# Shaping a minibinder against a VOC domain-containing protein

The starting design was a 64-residue minibinder that met its target, a VOC domain-containing protein, with two helices, their connecting loop and an N-terminal segment.

Target sequence: MQSIFHFAFNVTDLDRARQFYGNVLGCQEGRSTDTWVDFNFVGHQISLHLGQPFVTAATGHVGDKLVPMPHFGLILALADWKAMAERLINAGTQFVLVPQVRFEGQPGEQWTMFFLDPFGNPIEIKGFRDLEAVYAT

Starting binder: MKKYDLTDEQDKKFQRLFKKLKKEFKGLDETDPKFQKAYNKLFKKYLEGDLDEEDLKDIVKEFR

Co-folded model of the target and the binder:
């Protein structure tokens, strides 16, 4: 069975969403109506609907930091992660966790960044040298 | 030659200098605009492949 992950969430302005997900993140725009727009989110589908962003609470533990819950994101090959980090930095993105490495020198070594979209939706994007190591310990 | 294909030694140097940057801005949260500006410059130097101790000193002097 093959599948594509689908996630829908609210934004407060579709044109601002296009600027961020289309231009900043470089995602290909899909279909749209007056009230929603789809994007190819690096091979997955996100559907962005006009409405109030979902409620979050700063209850997720990442090391000694608390991050918003819930959140969503991607796991990328490390070079793609670095390219996206540069795009986000150049766009002046507000980070919750700046692009950084976790578990350095361990089998589960990962790079991560955690940021907010323009509407406050929390996104974490991870990078691995080898995607087959995502579940390594 | 790939822009984002840095060596393990470059990655380890970035991690060392990132830890030093955090010490230089002790007491600031990662979300602080001053810290993020300094961090962004450090990370971009790392992506260029030429990050060194002198870059850290210059960044600290610029944003402290």
């Amino acid at each position: 069975m093959q599948s594509i992950f689908h996630f829908a969430f609210n934004v407060t302005d579709l044109d601002r969403a296009r600027q961020f997900y289309g231009n900043v993140l470089g995602c290909q725009e899909g279909r749209s109506t007056d009230t929603w727009v789809d994007f190819n989110f690096v091979g997955h589908q996100i559907s962005l609907h006009l409405g109030q962003p979902f409620v979050t609470a700063a209850t997720g533990h990442v090391g000694d930091k608390l991050v918003p819950m819930p959140h969503f994101g991607l796991i990328l090959a490390l070079a793609d992660w670095k390219a996206m980090a540069e795009r986000l930095i150049n766009a002046g993105t507000q980070f919750v966790l700046v692009p950084q490495v976790r578990f350095e020198g361990q089998p589960g070594e990962q790079w991560t960044m955690f940021f907010l979209d323009p509407f406050g939706n929390p996104i974490e994007i991870k990078g691995f040298r080898d995607l087959e190591a995502v579940y390594a310990t | 030659m790939k822009k984002y294909d840095l060596t393990d030694e470059q990655d380890k140097k970035f991690q060392r200098l990132f830890k030093k940057l955090k010490k230089e801005f002790k007491g600031l949260d990662e979300t602080d605009p001053k810290f993020q500006k300094a961090y962004n410059k450090l990370f971009k130097k790392y992506l260029e492949g030429d990050l060194d101790e002198e870059d850290l000193k210059d960044i600290v002097k610029e944003f402290r």

All structures and binding effects described here were predicted by computation, and none was measured.

The binder's N-terminal segment lay against the target helix bearing K82 and E86. Binder helix 1 touched target W111 and formed salt bridges with target K82, E104 and R129. The connecting loop met the target around V98, while helix 2 covered a largely hydrophobic patch including target W81, I89 and P99.

Each round was compared with the working design, the best so far, and its changes were carried forward only if they improved on it.

## The helices and their connecting loop

Round 1 evaluated Q15K with K26S, and this binder was predicted to bind more strongly than the start. Binder K15 kept the glutamine's packing against target V101 and E104 and added a salt bridge to target E109. Position 26 had no lasting contact either way, so the positive charge beside two glutamates was the likelier cause. Both changes were kept.

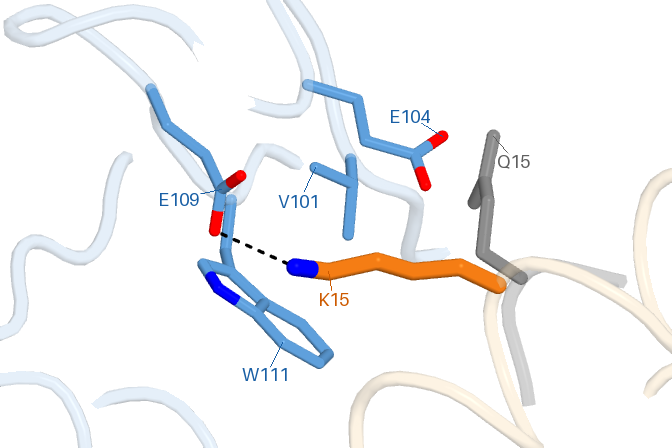
Q15K, with the old side chain in gray, the new one in orange, and target V101, E104, E109 and W111 in blue. Each close-up shows one of several predicted models, with close polar atoms joined by dashes; the discussion ignores those that don't recur across predictions.

In round 2, according to the structural model, D29N with L47P greatly decreased binding. Neutral N29 gave up a salt bridge to target K65, and P47 lost the leucine's packing against target K82 and E86. Proline also lacks the backbone hydrogen that helps hold a helix together, which may have added to the cost.

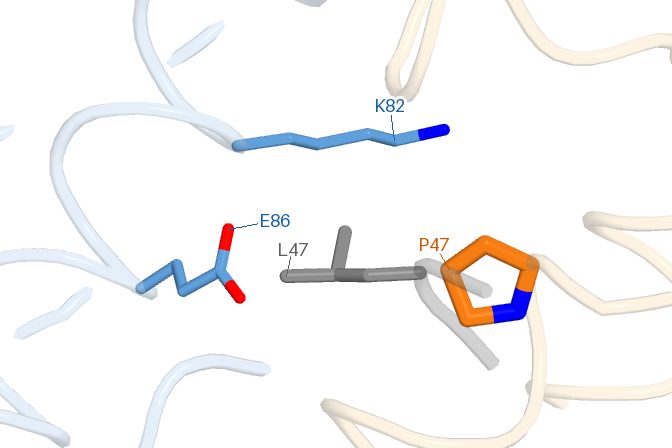
L47P beside target K82 and E86.

Round 3 paired E30V with Q36N, giving what was expected to be a far worse binder. Binder E30 had hydrogen bonded to target Q100 and the backbone of target V98, whereas valine merely rested against target K65. The shorter N36 still bonded to the backbone of target F95 but no longer packed against that residue or target V98.

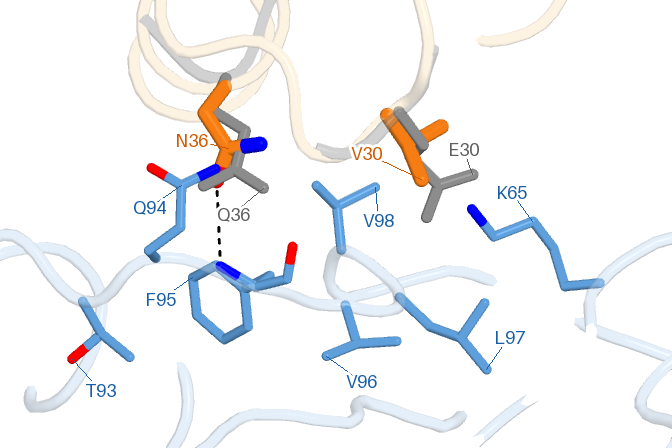
E30V and Q36N with target K65 and the target stretch from T93 to V98.

## The two helical faces

Round 4 tested K15W with F43M, and predicted binding was weaker than the working design's. Tryptophan reached target G105 but forfeited the salt bridge to target E109. Methionine kept the phenylalanine's contacts with target I89 and P99 while losing target W81 and A85, suggesting that a broad ring filled this patch better.

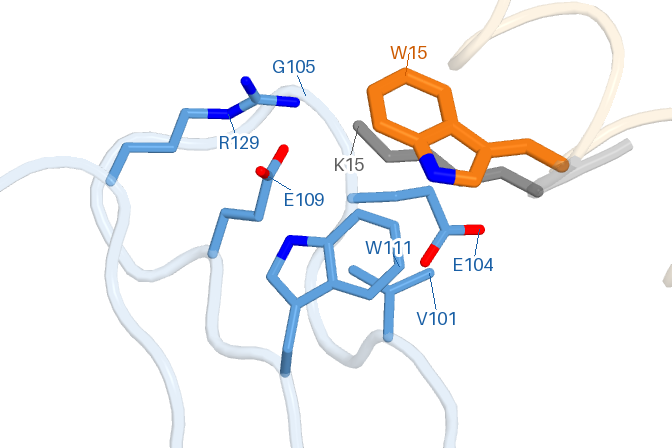
K15W among target V101, E104, G105 and E109.

The model indicated that K15A with Q36N, in round 5, decreased binding. Alanine touched only target E104, losing target V101 and the bridge to target E109, while N36 just grazed target F95. Both side chains may have been too short to reach their former partners.

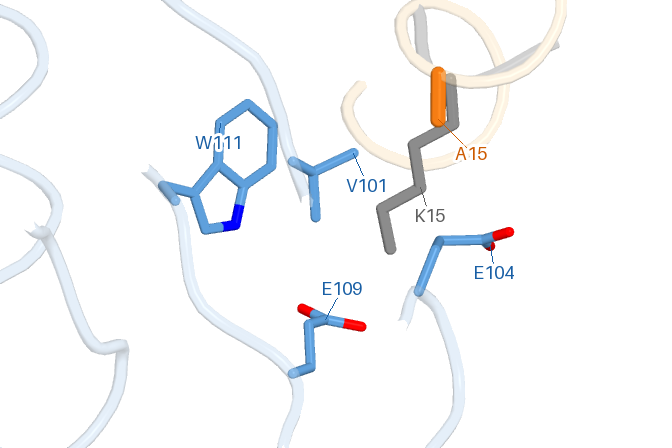
K15A near target V101, E104, E109 and W111.

Round 6 brought K19F and L47A, and the prediction was a much worse binder. Binder F19 found no stable contact to replace the lysine's salt bridge with target E104. Where binder L47 had leaned on target K82 and E86, alanine only brushed the latter.

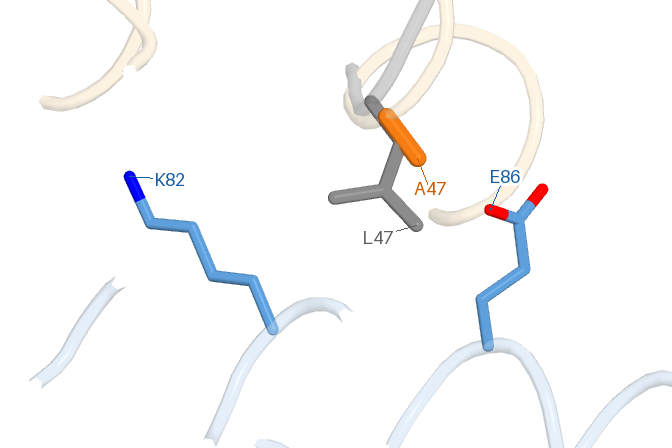
L47A opposite target K82 and E86.

Round 7 evaluated Y39W with L47D, a binder computed to bind far more weakly. Binder Y39 had lain against target V98 and P99, and binder L47 against target K82 and E86. The variant could not be placed reliably, so its contacts offered no explanation. A bulkier ring and an acid near target E86 were both plausible liabilities.

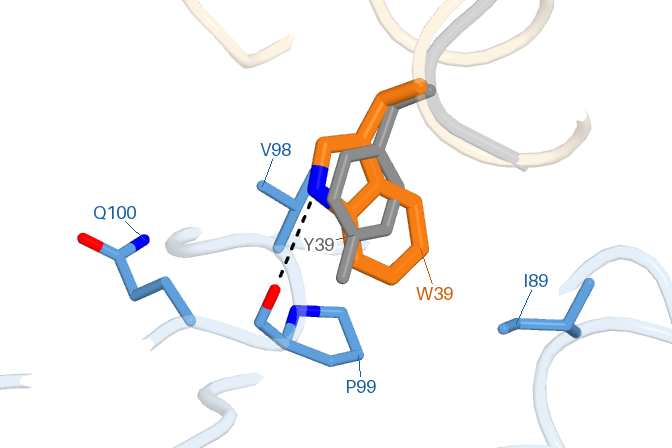
Y39W with target I89, V98, P99 and Q100.

## Around target K82

According to the model, round 8's Y4T and L47M left binding essentially unaffected. Threonine lost the tyrosine's packing along the target helix and its hydrogen bond to target E86. Methionine preserved the leucine's contacts with target K82 and E86, so another long nonpolar side chain seemed acceptable at 47, although opposing effects could have cancelled. Neither change was kept.

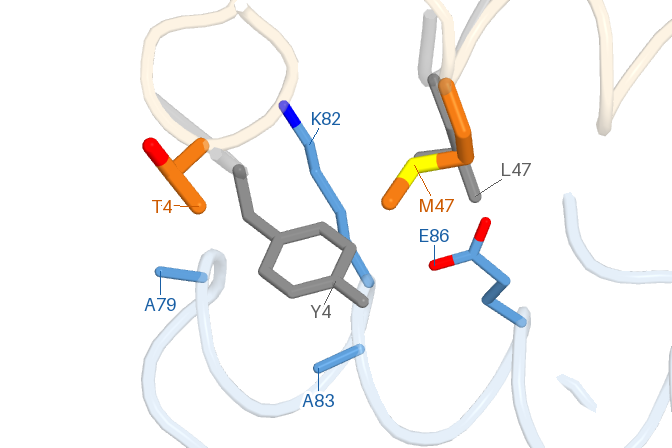
Y4T and L47M beside target A79, K82, A83 and E86.

Round 9 combined D11N and F18W, for a predicted binder that was far worse. Binder D11 had bridged to target K82 and R129 and packed against target W111, but asparagine scarcely reached the two basic residues. Binder W18 kept target Q100 and lost target V98. Removing an acid from between two positive charges probably mattered, though the larger ring may have shared the blame.

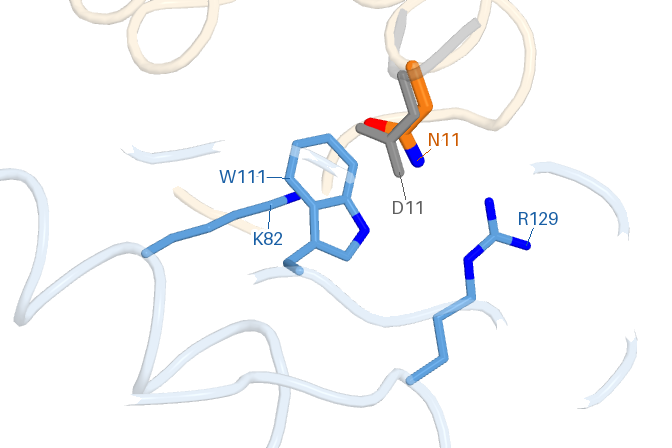
D11N with target K82, W111 and R129.

Round 10 tested D5Y with Y46F, and this binder was expected to bind about as strongly as the working design. Binder Y5 gained a contact with target A79. Binder F46 lost the hydroxyl's hydrogen bond to target K82 but still packed against it and target W111, hinting that packing was this position's main job. The working design stayed as it was.

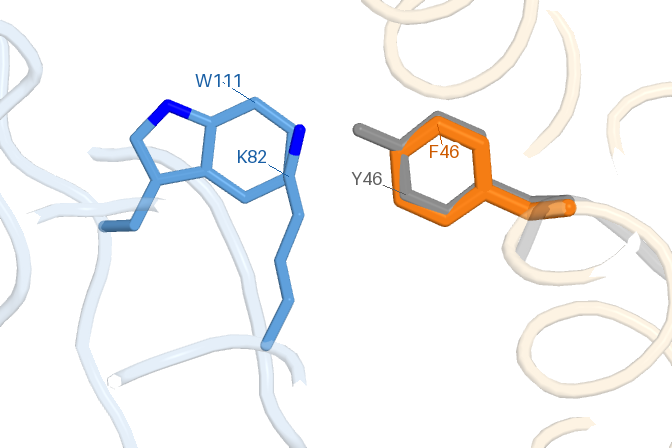
Y46F next to target K82 and W111.

In round 11, L6T with E30D increased modelled binding. Binder L6 had hardly reached target K82, whereas threonine's hydroxyl could accept a hydrogen bond from lysine, and T6 did bond to it. Binder D30 retained the glutamate's packing against target L97 and V98 and its hydrogen bonds. The new bond or the less flexible acid may have helped, even as binder D29 lost its bridge to target K65. Both changes were kept.

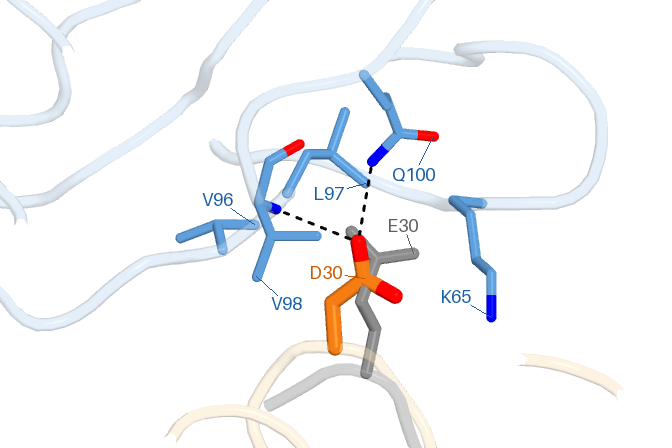
E30D with target K65, V96, L97, V98 and Q100.

## Along the target stretch from F95 to W111

Round 12 introduced K15Q and F18Y, yielding what was predicted to be a worse binder. Returning to glutamine removed the salt bridge to target E109, consistent with the reading of round 1. Tyrosine at 18, like tryptophan earlier, held on to target Q100 but not target V98.

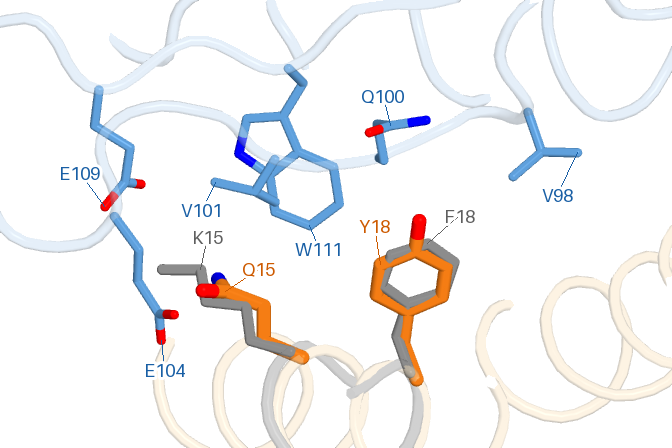
K15Q and F18Y near target V98, Q100, V101, E104 and E109.

Round 13 evaluated D30V with N40W, and computed binding was far weaker. Valine again lacked the acid's hydrogen bonds and only skimmed target V96 and V98. Binder N40 had touched just target I89, while tryptophan also spread over target F95, V98 and P99. That extra packing did not rescue the pair, and it may have disturbed binder Q36, which lost its bond to the backbone of target F95.

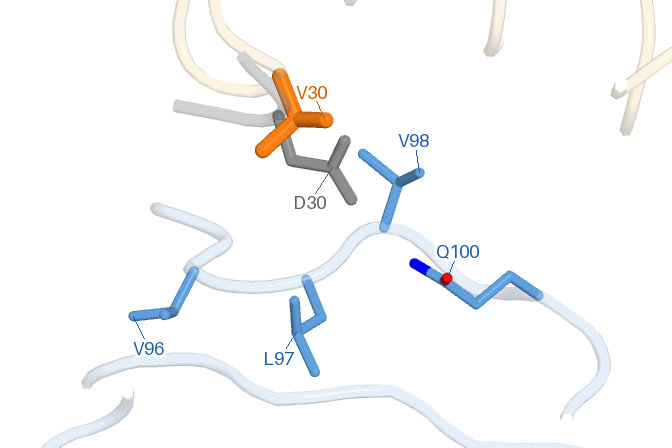
D30V beside target V96, L97, V98 and Q100.

According to the structural model, Y39A with Y46L increased binding in round 14. Alanine kept target V98 but gave up the packing and backbone bond at target P99, and leucine kept target W111 but left target K82. Meanwhile binder F43 gained contacts with target K82 and W111, and binder D30 formed a salt bridge with target K65. Trimming two large rings perhaps let other residues settle more favorably. Both changes were kept.

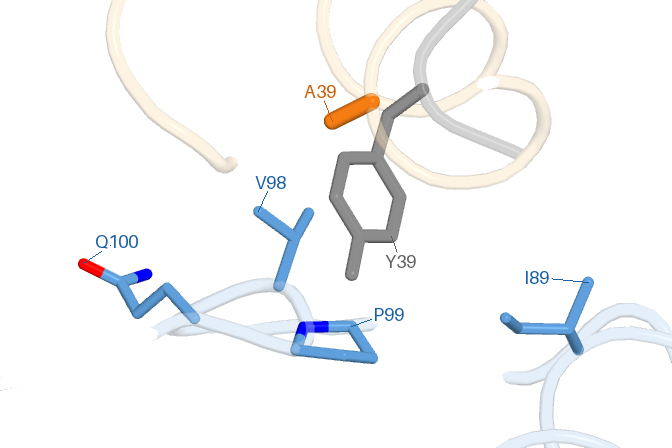
Y39A with target I89, V98, P99 and Q100.

Round 15 made D5E and K19R, a pair predicted to be roughly neutral. Either acid at position 5 only grazed target A79, and arginine formed the same salt bridge to target E104 as lysine had. Charges and contacts were thus preserved, and neither change was carried forward.

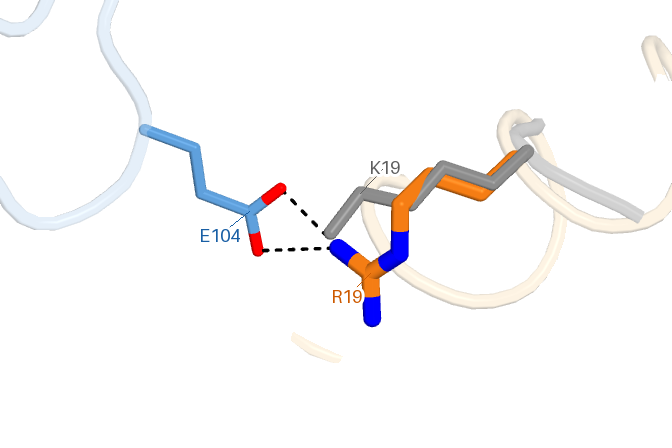
K19R facing target E104.

Round 16 tested D30E with A39Y, and this binder was expected to bind more weakly than the working design. Tyrosine regained its bond to the backbone of target P99, but glutamate lacked the aspartate's bond to target Q100 and its packing against target V98. Farther away, binder T6 lost its bond to target K82 and binder D8 its bridge to target R129, suggesting that the larger side chains shifted the binder's seating.

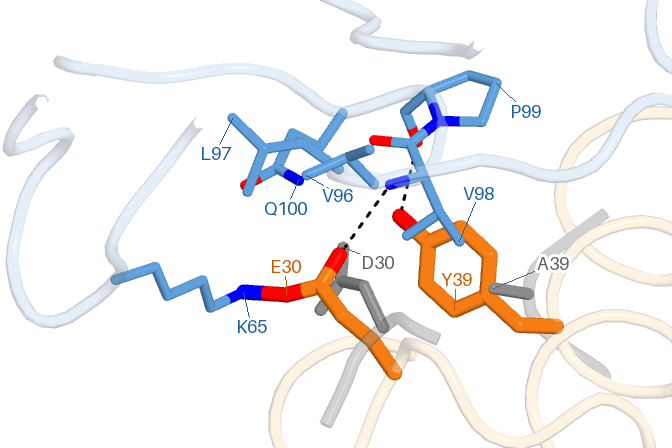
D30E and A39Y with target K65 and the target stretch from V96 to Q100.

## The whole interface

The best design came from round 14 and carried L6T, Q15K, K26S, E30D, Y39A and Y46L. It was predicted to bind far better than the start, with a confidently modelled interface.

Final binder: MKKYDTTDEQDKKFKRLFKKLKKEFSGLDDTDPKFQKAANKLFKKLLEGDLDEEDLKDIVKEFR

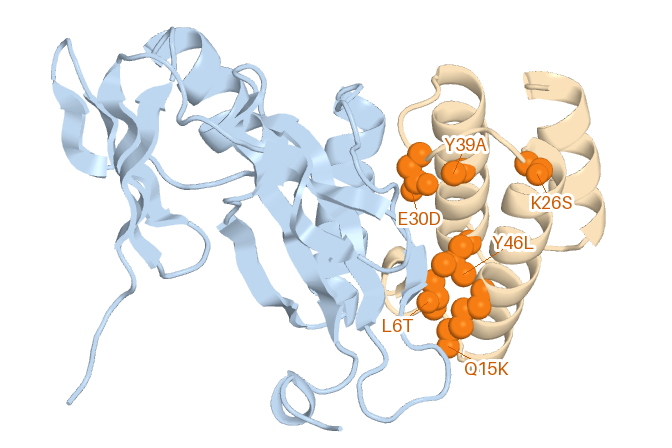
The final complex, with the target in pale blue, the binder in pale orange and the side chains that differ from the start as orange spheres.

Because changes came in pairs, preferences at single positions remained inferences. The predictions favored complementary charges along binder helix 1: an acid at 11 for target K82 and R129, lysine at 15 for target E109, and lysine or arginine at 19 for target E104. They also favored hydrogen bonding from threonine at 6 to target K82, and from aspartate at 30 and glutamine at 36 to the target's exposed backbone.

For packing, they favored phenylalanine at binder positions 18 and 43, leucine or methionine at 47, and alanine at 39 together with leucine at 46. Designs fared worse in prediction when they neutralized 11, 15 or 19, enlarged the ring at 18, put valine at 30, shortened 36, or placed proline, alanine or aspartate at 47. Tryptophan was also something to avoid at 15, 18, 39 and 40, where every design carrying it had weaker predicted binding, even when the ring reached more of the target.